Researcher: The target is the archaeal sulfurtransferase complex subunit TusB.

Target sequence: MKVRYLIWLSNQCTSVREIIEVMKTQGIETDLLLVQDGVYLVDKGCPHTAEIQDLKVKVHALKQHIEERGISARLVVDVDQIEYPELVDLLMEKYDKVISL

Starting antibody Fv: VH: QITLKESGPTLVKPTQTLTLTCTFSGFSLDDGSIRVSWIRQPPGKALEWLASIRYPDSKKYNPSLKSRLTVTKDTSKNQVVLTMTNMDPVDTATYYCAREEKGNFIYWGQGTLVTVSS VL: DIQMTQSPSSLSTSVGDRVTITCRASQDIYYRLAWYQQKPGKAPKLLIYDINSRLSGVASRFSGSGSGTDFTFTISSLQPEDVATYFCQQSNKLPYTFGQGTKLEIK

Here is the predicted structure of the unmutated complex.
Amino acid sequence: MKVRYLIWLSNQCTSVREIIEVMKTQGIETDLLLVQDGVYLVDKGCPHTAEIQDLKVKVHALKQHIEERGISARLVVDVDQIEYPELVDLLMEKYDKVISL
Amino acid sequence: QITLKESGPTLVKPTQTLTLTCTFSGFSLDDGSIRVSWIRQPPGKALEWLASIRYPDSKKYNPSLKSRLTVTKDTSKNQVVLTMTNMDPVDTATYYCAREEKGNFIYWGQGTLVTVSS
Amino acid sequence: DIQMTQSPSSLSTSVGDRVTITCRASQDIYYRLAWYQQKPGKAPKLLIYDINSRLSGVASRFSGSGSGTDFTFTISSLQPEDVATYFCQQSNKLPYTFGQGTKLEIK
């Protein structure tokens, strides 16, 4: 089966292009998990948001953290907004490794 | 070679508790990347996921059945045990154990038919 | 729970024909969709995971496609040994749920 990692972003809108591209060269697929201020990566005001569309990676973001920051109407396409039970399931069940940035 | 095999009673009476054992070989439940799951299939019907267990002792249950299910493991014996209380004729099914990787069931036991009859 | 609805429920066709089976999820499941083959009296066999990834040893005539809520399983040229029930399964959210199956027969 394919090896798949989850990239956890919690601090701020941060470029993820380099790490995702390196992982692809190693045959490792990656998905993103955005929590806390990391949810700004899919806000249209983030300078790195276009990277997500270019890279065609799947993005999960904690719905509560999006709502608390008032950015629900500003999101870039294809964001899976999840609740806390789903967050735990992603972290514990769905990936070979979780990498925090 | 990875194998799994279900064992336990094939006939139970309504209200009784079912205990099934999955004995597996070719891998161990000694890291968190591998899960053993229980899945059942009533005759002629869809598969239904019941429970999963992995290292060190993380357990997940189908919410609709959680009050009736317990899954445990014995890592030294390469065994996983499913207990299901208060059996009813609608629980008649073939019960499978399977090795799960990221929600995909790659290796399956042969299954054991459990009939619940009054 | 996420409902998985398959179409058709049964299909009878000829050796060499292209077979298409569809699966619809009641909500977005992203890429977390698998296809299984089950022959009578046997355990299911995983063929395809993550929409379109074949397991090692699975014949190239089996393929998958789709996205979001709508998914398709295809056998490019039906062989006699492909007579079975086929079903999809989502692994996006617990409980994991399965389609009701499509019984494939040869005329």

Modeller: All structures and effects on binding here are computed estimates, untested by experiment.

Researcher: Numbering each chain sequentially, with H: and L: for the antibody and no prefix for the target, take N to Q at position L:92, whose backbone hydrogen-bonds to K94. Does this give better predicted affinity than the start?

Modeller: No, predicted affinity is about equal, so the starting design stays. Glutamine keeps the backbone bond and reaches D80 with a hydrogen bond, to no evident benefit.

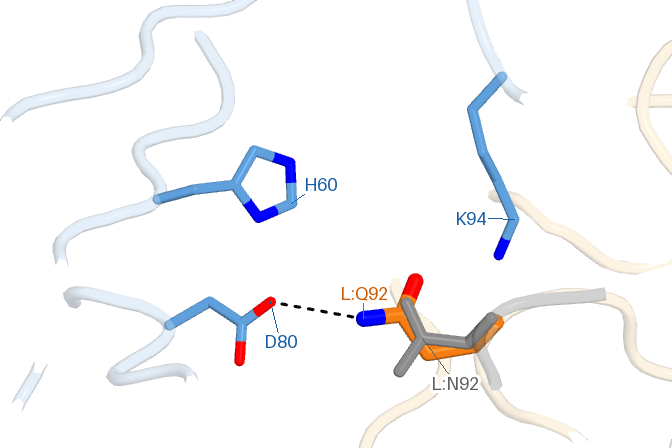
N to Q at position L:92 beside H60, D80 and K94, with the old side chain gray, the new orange and the target blue. In every panel, a dashed line is a polar contact in that particular model; the text counts only contacts that most of the models share.

Researcher: Now R to H at H:35, N to Q at H:104 and Y to R at L:96. H:R35 salt-bridges E93, H:N104 rests against M1 and L:Y96 grazes K94. Is the prediction affinity-enhancing, affinity-reducing or affinity-neutral?

Modeller: Affinity-reducing in the model, so none is kept. The variant cannot be placed reliably on the target. Losing the E93 bridge may contribute, but no replacement is isolated.

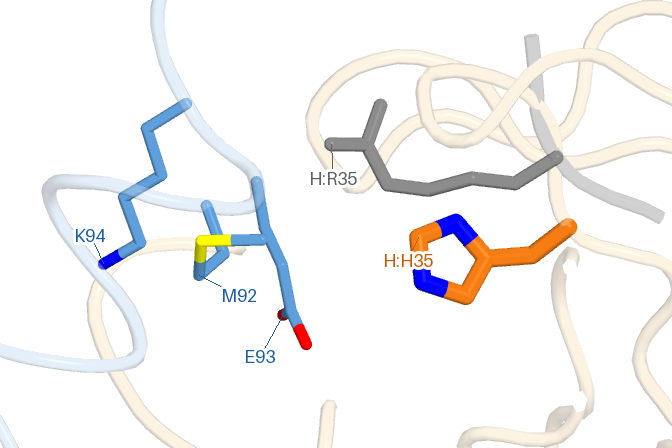
R to H at position H:35, near M92, E93 and K94.

Researcher: Framework residue L:Y49 lies against M1 and K2 and hydrogen-bonds to the K2 backbone. Does Y to M there weaken predicted binding?

Modeller: Yes, the predicted loss is large, and tyrosine stays. No dependable pose emerges, but methionine has neither the flat ring nor the hydroxyl that probably hold the target's N-terminus.

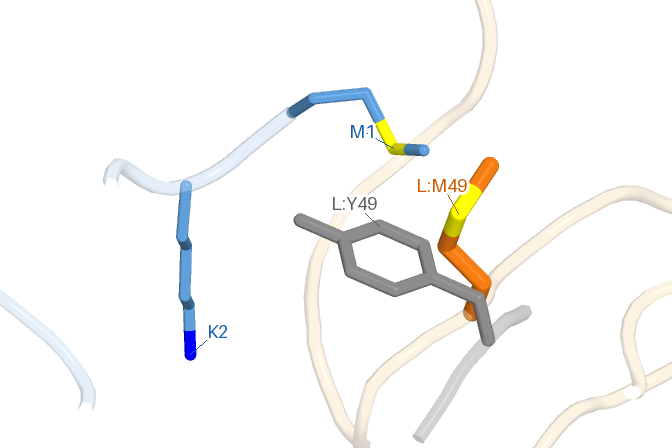
Y to M at position L:49, beside M1 and K2.

Researcher: In CDR-H2, H:R54 salt-bridges E93, contacts M92 and hydrogen-bonds to its backbone. Sort R to F there: predicted stronger binder, weaker binder or no change?

Modeller: A far weaker predicted binder, so arginine stays. The new geometry is uncertain, though phenylalanine can supply neither the charge nor the hydrogen bond this helix seems to favor.

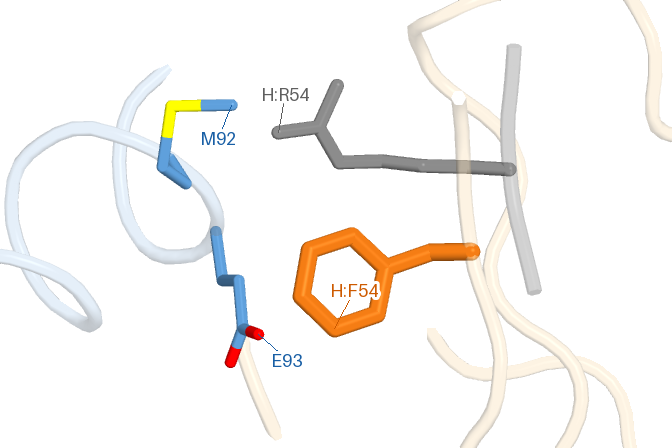
R to F at position H:54, beside M92 and E93.

Researcher: What happens to modelled binding with R to D at position H:35, the CDR-H1 partner of E93?

Modeller: Modelled binding gets weaker, and the replacement is dropped. The pose is unresolved, but an acid facing E93 would plausibly turn attraction into repulsion.

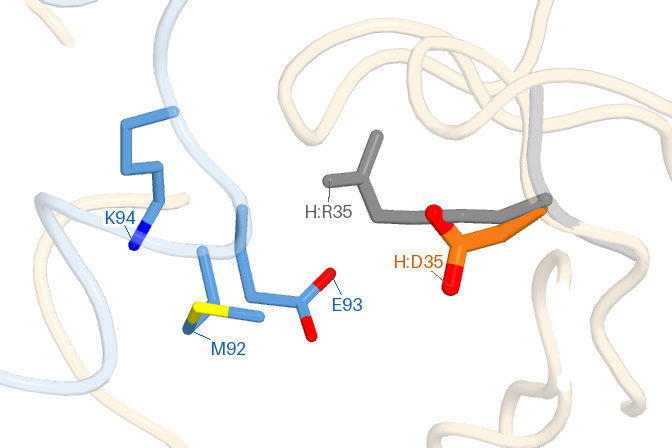
R to D at position H:35, overlaid on the earlier pose near M92, E93 and K94.

Researcher: In CDR-L1, L:R32 hydrogen-bonds to Y95. Does R to D there give better predicted affinity than the best design so far?

Modeller: Yes, far better predicted affinity, and this becomes the best design so far. L:D32 salt-bridges K58. Elsewhere, H:R35, H:R54 and H:S58 engage D89, while some light-chain contacts with D80, E86 and K94 go. Removing a positive charge near R4, K58 and K94 probably lets the interface settle, which may matter more than the new bridge.

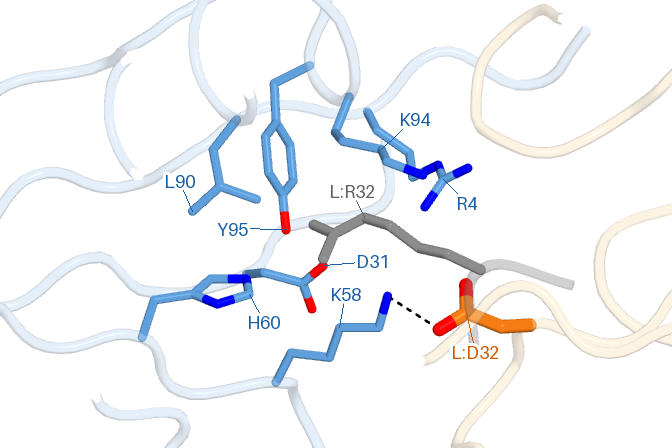
R to D at position L:32, among target residues including R4, K58, K94 and Y95.

Researcher: Take D to E at H:31, Y to F at L:30 and N to Q at L:92. H:D31 has no stable contact, L:Y30 lies against V57 and K58 and hydrogen-bonds to D78, and L:N92 now only brushes K58. How would you categorise the predicted effect?

Modeller: Affinity-enhancing in the model, and all three carry forward. L:F30 spreads across K58, D78, V79 and D80, and L:Q92 hydrogen-bonds to D80. L:S91 regains K94, while L:K93 engages Q81 and E86. Better seating of the light-chain loops may explain it, but the credit belongs to the set.

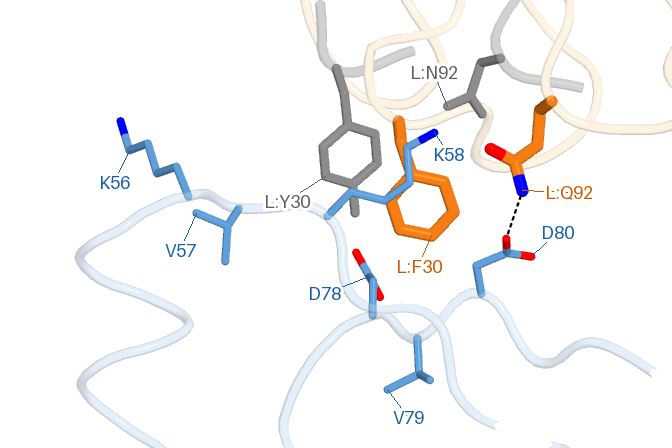
Y to F at L:30 and N to Q at L:92, near K58, D78, V79 and D80.

Researcher: L:Y31 sits against the target's R4, D31 and K58, hydrogen-bonding to R4 and D31. Is Y to E there expected to weaken binding?

Modeller: Yes, a large loss is expected, so tyrosine stays. Glutamate salt-bridges K2 and R4 but lies near the acidic E29, and L:F30 slips off D78 and D80. Charge pairing apparently cannot replace the tyrosine's fit.

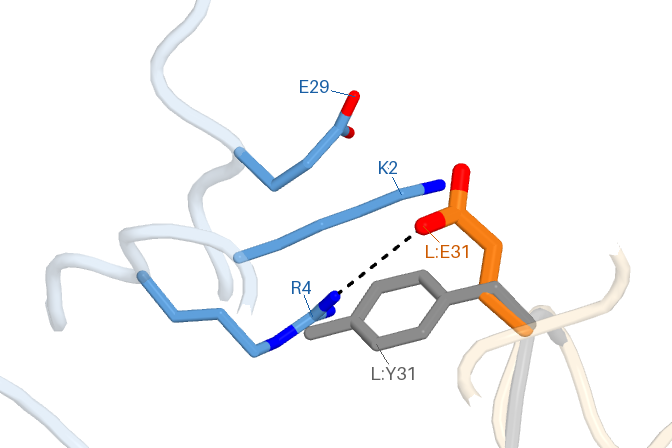
Y to E at position L:31 near K2, R4 and E29, with the old binder overlaid on the new pose.

Researcher: Consider D to L at L:32, Q to N at L:92 and Y to L at L:96. L:D32 salt-bridges K58, while L:Q92 and L:Y96 hydrogen-bond to D80 and K94 respectively. Predicted stronger, weaker or unchanged?

Modeller: A weaker predicted binder, which is set aside. Neither leucine makes much contact, L:N92 bonds to K58 instead of D80, and L:F30 loses D78 and D80. A looser hold around D80 may be responsible, though the replacements cannot be separated.

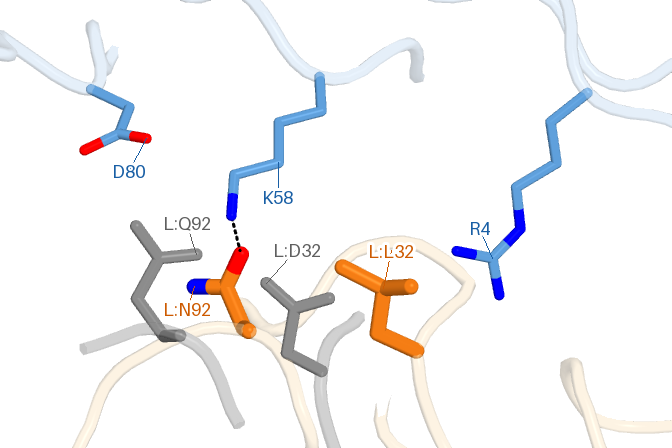
Q to N at L:92 and D to L at L:32, near R4, K58 and D80.

Researcher: H:V36 in CDR-H1 makes no lasting target contact. What happens to predicted binding with V to F there?

Modeller: Nothing really; the prediction is roughly unchanged and valine stays. The larger ring does not engage the target either, which is probably why.

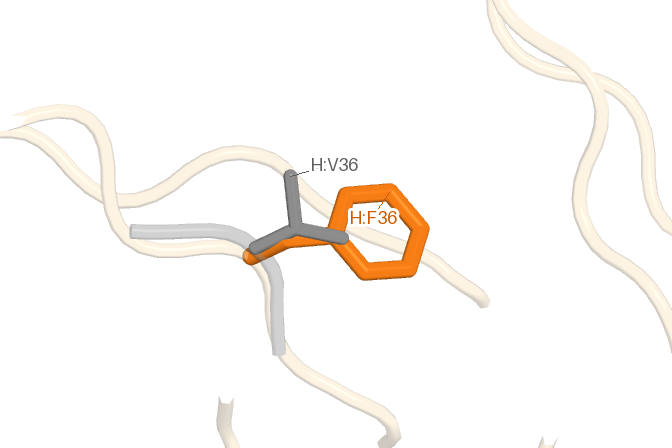
V to F at position H:36, with no target residue close enough to draw.

Researcher: In CDR-L3, take S to D at L:91, Q to K at L:92 and K to T at L:93. The L:S91 backbone bonds to K94, L:Q92 bonds to D80, and L:K93 salt-bridges D80 and E86 and bonds to the Q81 backbone. Is predicted affinity better?

Modeller: No, predicted affinity is poorer, so the loop stays as it was. L:D91 salt-bridges K94, but L:K92 and L:T93 hold nothing steadily. The new bridge seems not to repay the loss of D80, Q81 and E86.

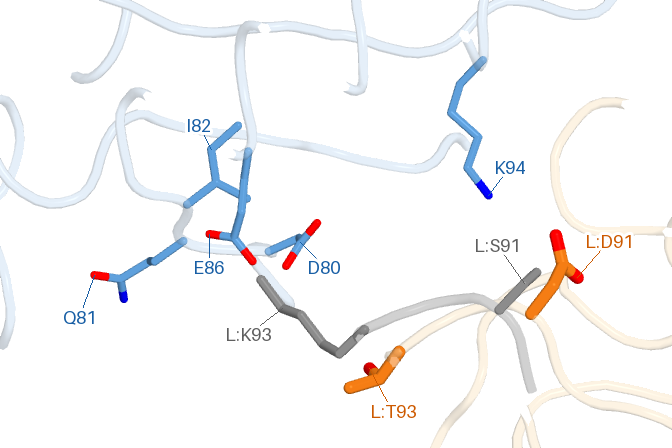
K to T at L:93 and S to D at L:91, near D80, Q81, E86 and K94.

Researcher: Categorise the prediction for K to E at H:60, S to D at L:53 and Y to A at L:96. H:K60 salt-bridges D89, L:S53 hydrogen-bonds to K2, and L:Y96 to K94.

Modeller: Predicted to be affinity-reducing, and not kept. L:D53 gains a salt bridge with K2, but L:A96 loses K94, H:E60 puts an acid beside D89, and H:R35 loses its D89 bridge. Repulsion at that helix is a plausible contributor.

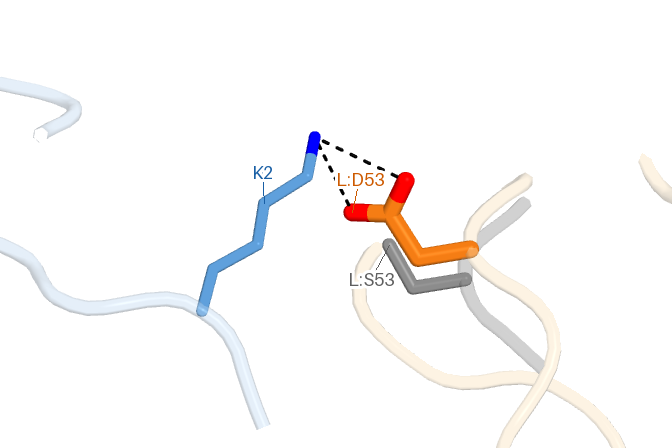
S to D at position L:53, beside K2.

Researcher: Do S to R at H:33, Q to S at L:92 and K to R at L:93 weaken modelled binding? H:S33 skims M92 and E93, L:Q92 holds D80, and L:K93 holds D80, Q81 and E86.

Modeller: Yes, modelled binding is much weaker, and all are dropped. H:R33 settles against M92 and E93 and bonds to the M92 and Y95 backbones. However, L:S92 turns to K58, and L:R93 bridges D78 while merely resting on D80. Disrupting the CDR-L3 network may outweigh the added contacts.

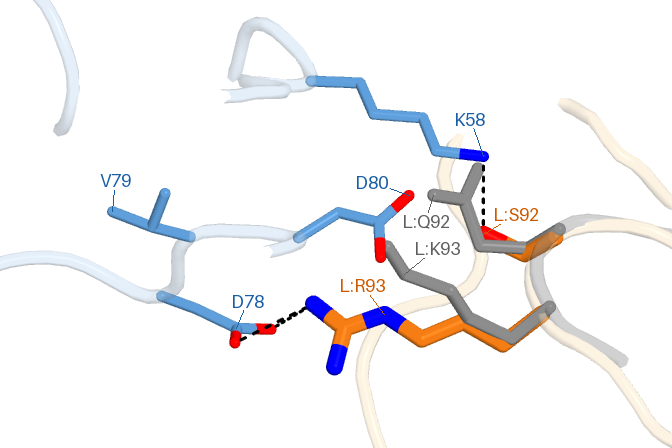
K to R at L:93 and Q to S at L:92 near K58, D78 and D80, with the old binder overlaid on the new pose.

Researcher: L:L55 in CDR-L2 has no regular target partner. Which predicted bin fits L to Q there: stronger, weaker or no change?

Modeller: No change is predicted, and leucine stays. Glutamine only grazes M1, presumably too lightly to matter.

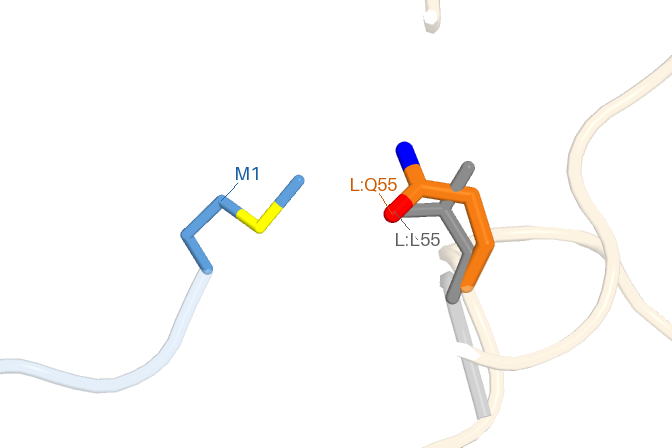
L to Q at position L:55, near M1.

Researcher: What happens to predicted binding with R to Q at H:54, Y to F at L:31 and D to E at L:32? H:R54 bridges D89 and E93 and contacts M92. L:Y31 bonds to R4 and D31 and leans on K58, which L:D32 bridges.

Modeller: Predicted binding gets much weaker, so none carries forward. H:Q54 hardly reaches the helix, and H:R35 loses D89. L:F31 still contacts R4 and K58, without the hydroxyl's hydrogen bonds. L:E32 bridges K58 and K94, apparently too little to offset those polar losses.

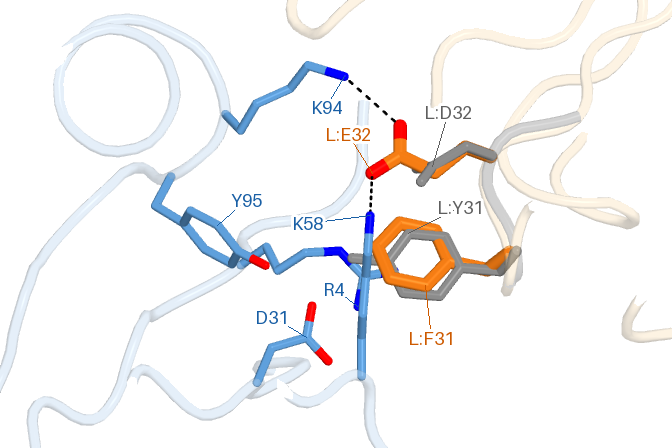
Y to F at L:31 and D to E at L:32, near the target's R4, D31, K58 and K94.

Researcher: Take K to R at H:60, F to Y at L:30 and D to L at L:32. H:K60 bridges D89, L:F30 covers K58 and D78 through D80, and L:D32 bridges K58. Does predicted affinity beat the best design so far?

Modeller: No, it is predicted to be about equal, so nothing is adopted. H:R60 keeps the D89 bridge, L:Y30 hydrogen-bonds to D78, and L:Q92 gains a bond to K58, which L:L32 only brushes. An acid at L:32 thus looks dispensable here, although the other replacements may compensate.

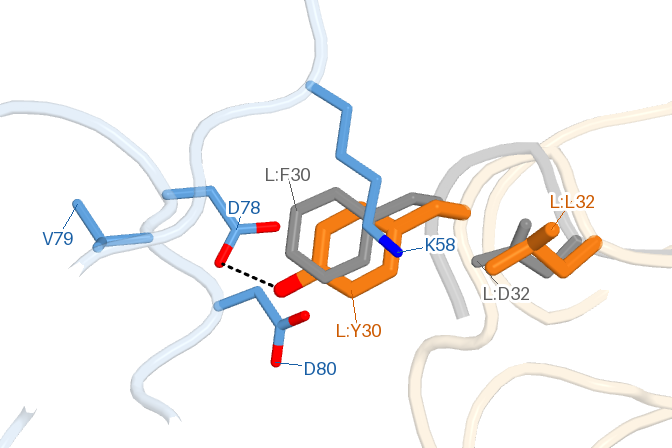
F to Y at L:30 and D to L at L:32, near K58, D78, V79 and D80.

Researcher: L:Y96 hydrogen-bonds to K94. Is Y to G there predicted to be affinity-enhancing, affinity-reducing or affinity-neutral?

Modeller: Affinity-neutral in the model, and tyrosine stays. Glycine loses the contact, so that bond seems to contribute little. Losing this tyrosine is therefore unlikely, by itself, to explain the earlier combined variants that replace it.

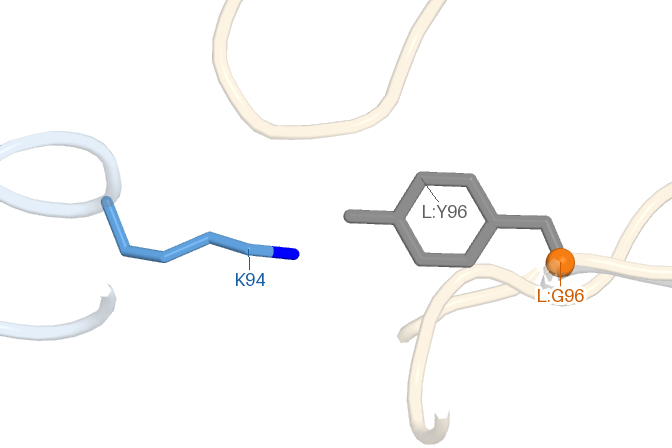
Y to G at position L:96, beside K94.

Researcher: Do I to P at H:34, D to L at H:57 and N to T at L:52 weaken predicted binding? Neither heavy-chain residue touches the target consistently, and L:N52 just reaches K2.

Modeller: No, they strengthen predicted binding and are kept. None of the new residues makes a stable contact. H:Y55 now rests on M92, H:R54 loses M92 and its D89 bridge, and H:K60 touches D89 without bridging it. These contacts do not explain the gain; altered loop shape is one possibility.

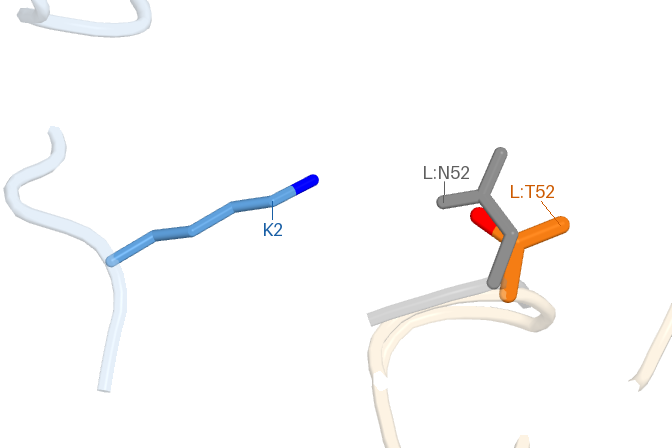
N to T at position L:52, near K2.

Researcher: Which design comes out best overall?

Modeller: That variant, with far better predicted binding than the start and a confidently modelled interface. Its new residues are H:E31, H:P34, H:L57, L:F30, L:D32, L:T52 and L:Q92.

Final design: VH: QITLKESGPTLVKPTQTLTLTCTFSGFSLDEGSPRVSWIRQPPGKALEWLASIRYPLSKKYNPSLKSRLTVTKDTSKNQVVLTMTNMDPVDTATYYCAREEKGNFIYWGQGTLVTVSS VL: DIQMTQSPSSLSTSVGDRVTITCRASQDIFYDLAWYQQKPGKAPKLLIYDITSRLSGVASRFSGSGSGTDFTFTISSLQPEDVATYFCQQSQKLPYTFGQGTKLEIK

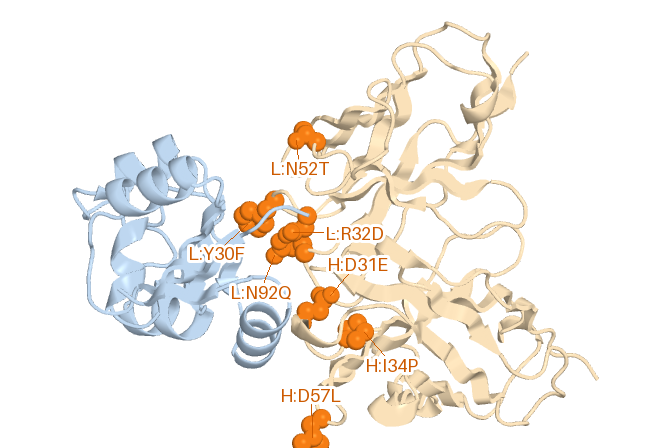
The final complex, with the target pale blue, the binder pale orange and side chains that differ from the start as orange spheres.

Researcher: What does this target want from a binder?

Modeller: The predictions favor positive side chains facing the acidic helix at D89 and E93, especially arginines at H:35 and H:54, with lysine or arginine at H:60. They favor tyrosines that both pack and hydrogen-bond: L:Y49 at M1 and K2, and L:Y31 at R4 and D31. CDR-H3 also covers M1 and pairs H:K102 with D96, though its individual contributions are not isolated.

Around D80, they favor an aromatic ring at L:30, glutamine at L:92 and lysine at L:93, on evidence from combined replacements. The clearest single predicted gain is aspartate in place of arginine at L:32, beside K58. H:36, L:55 and L:96 each tolerate a substantial change.

The predictions argue against arginine at L:32, acids facing D89 or E93, and trading the anchoring tyrosines or the CDR-L3 network for new salt bridges.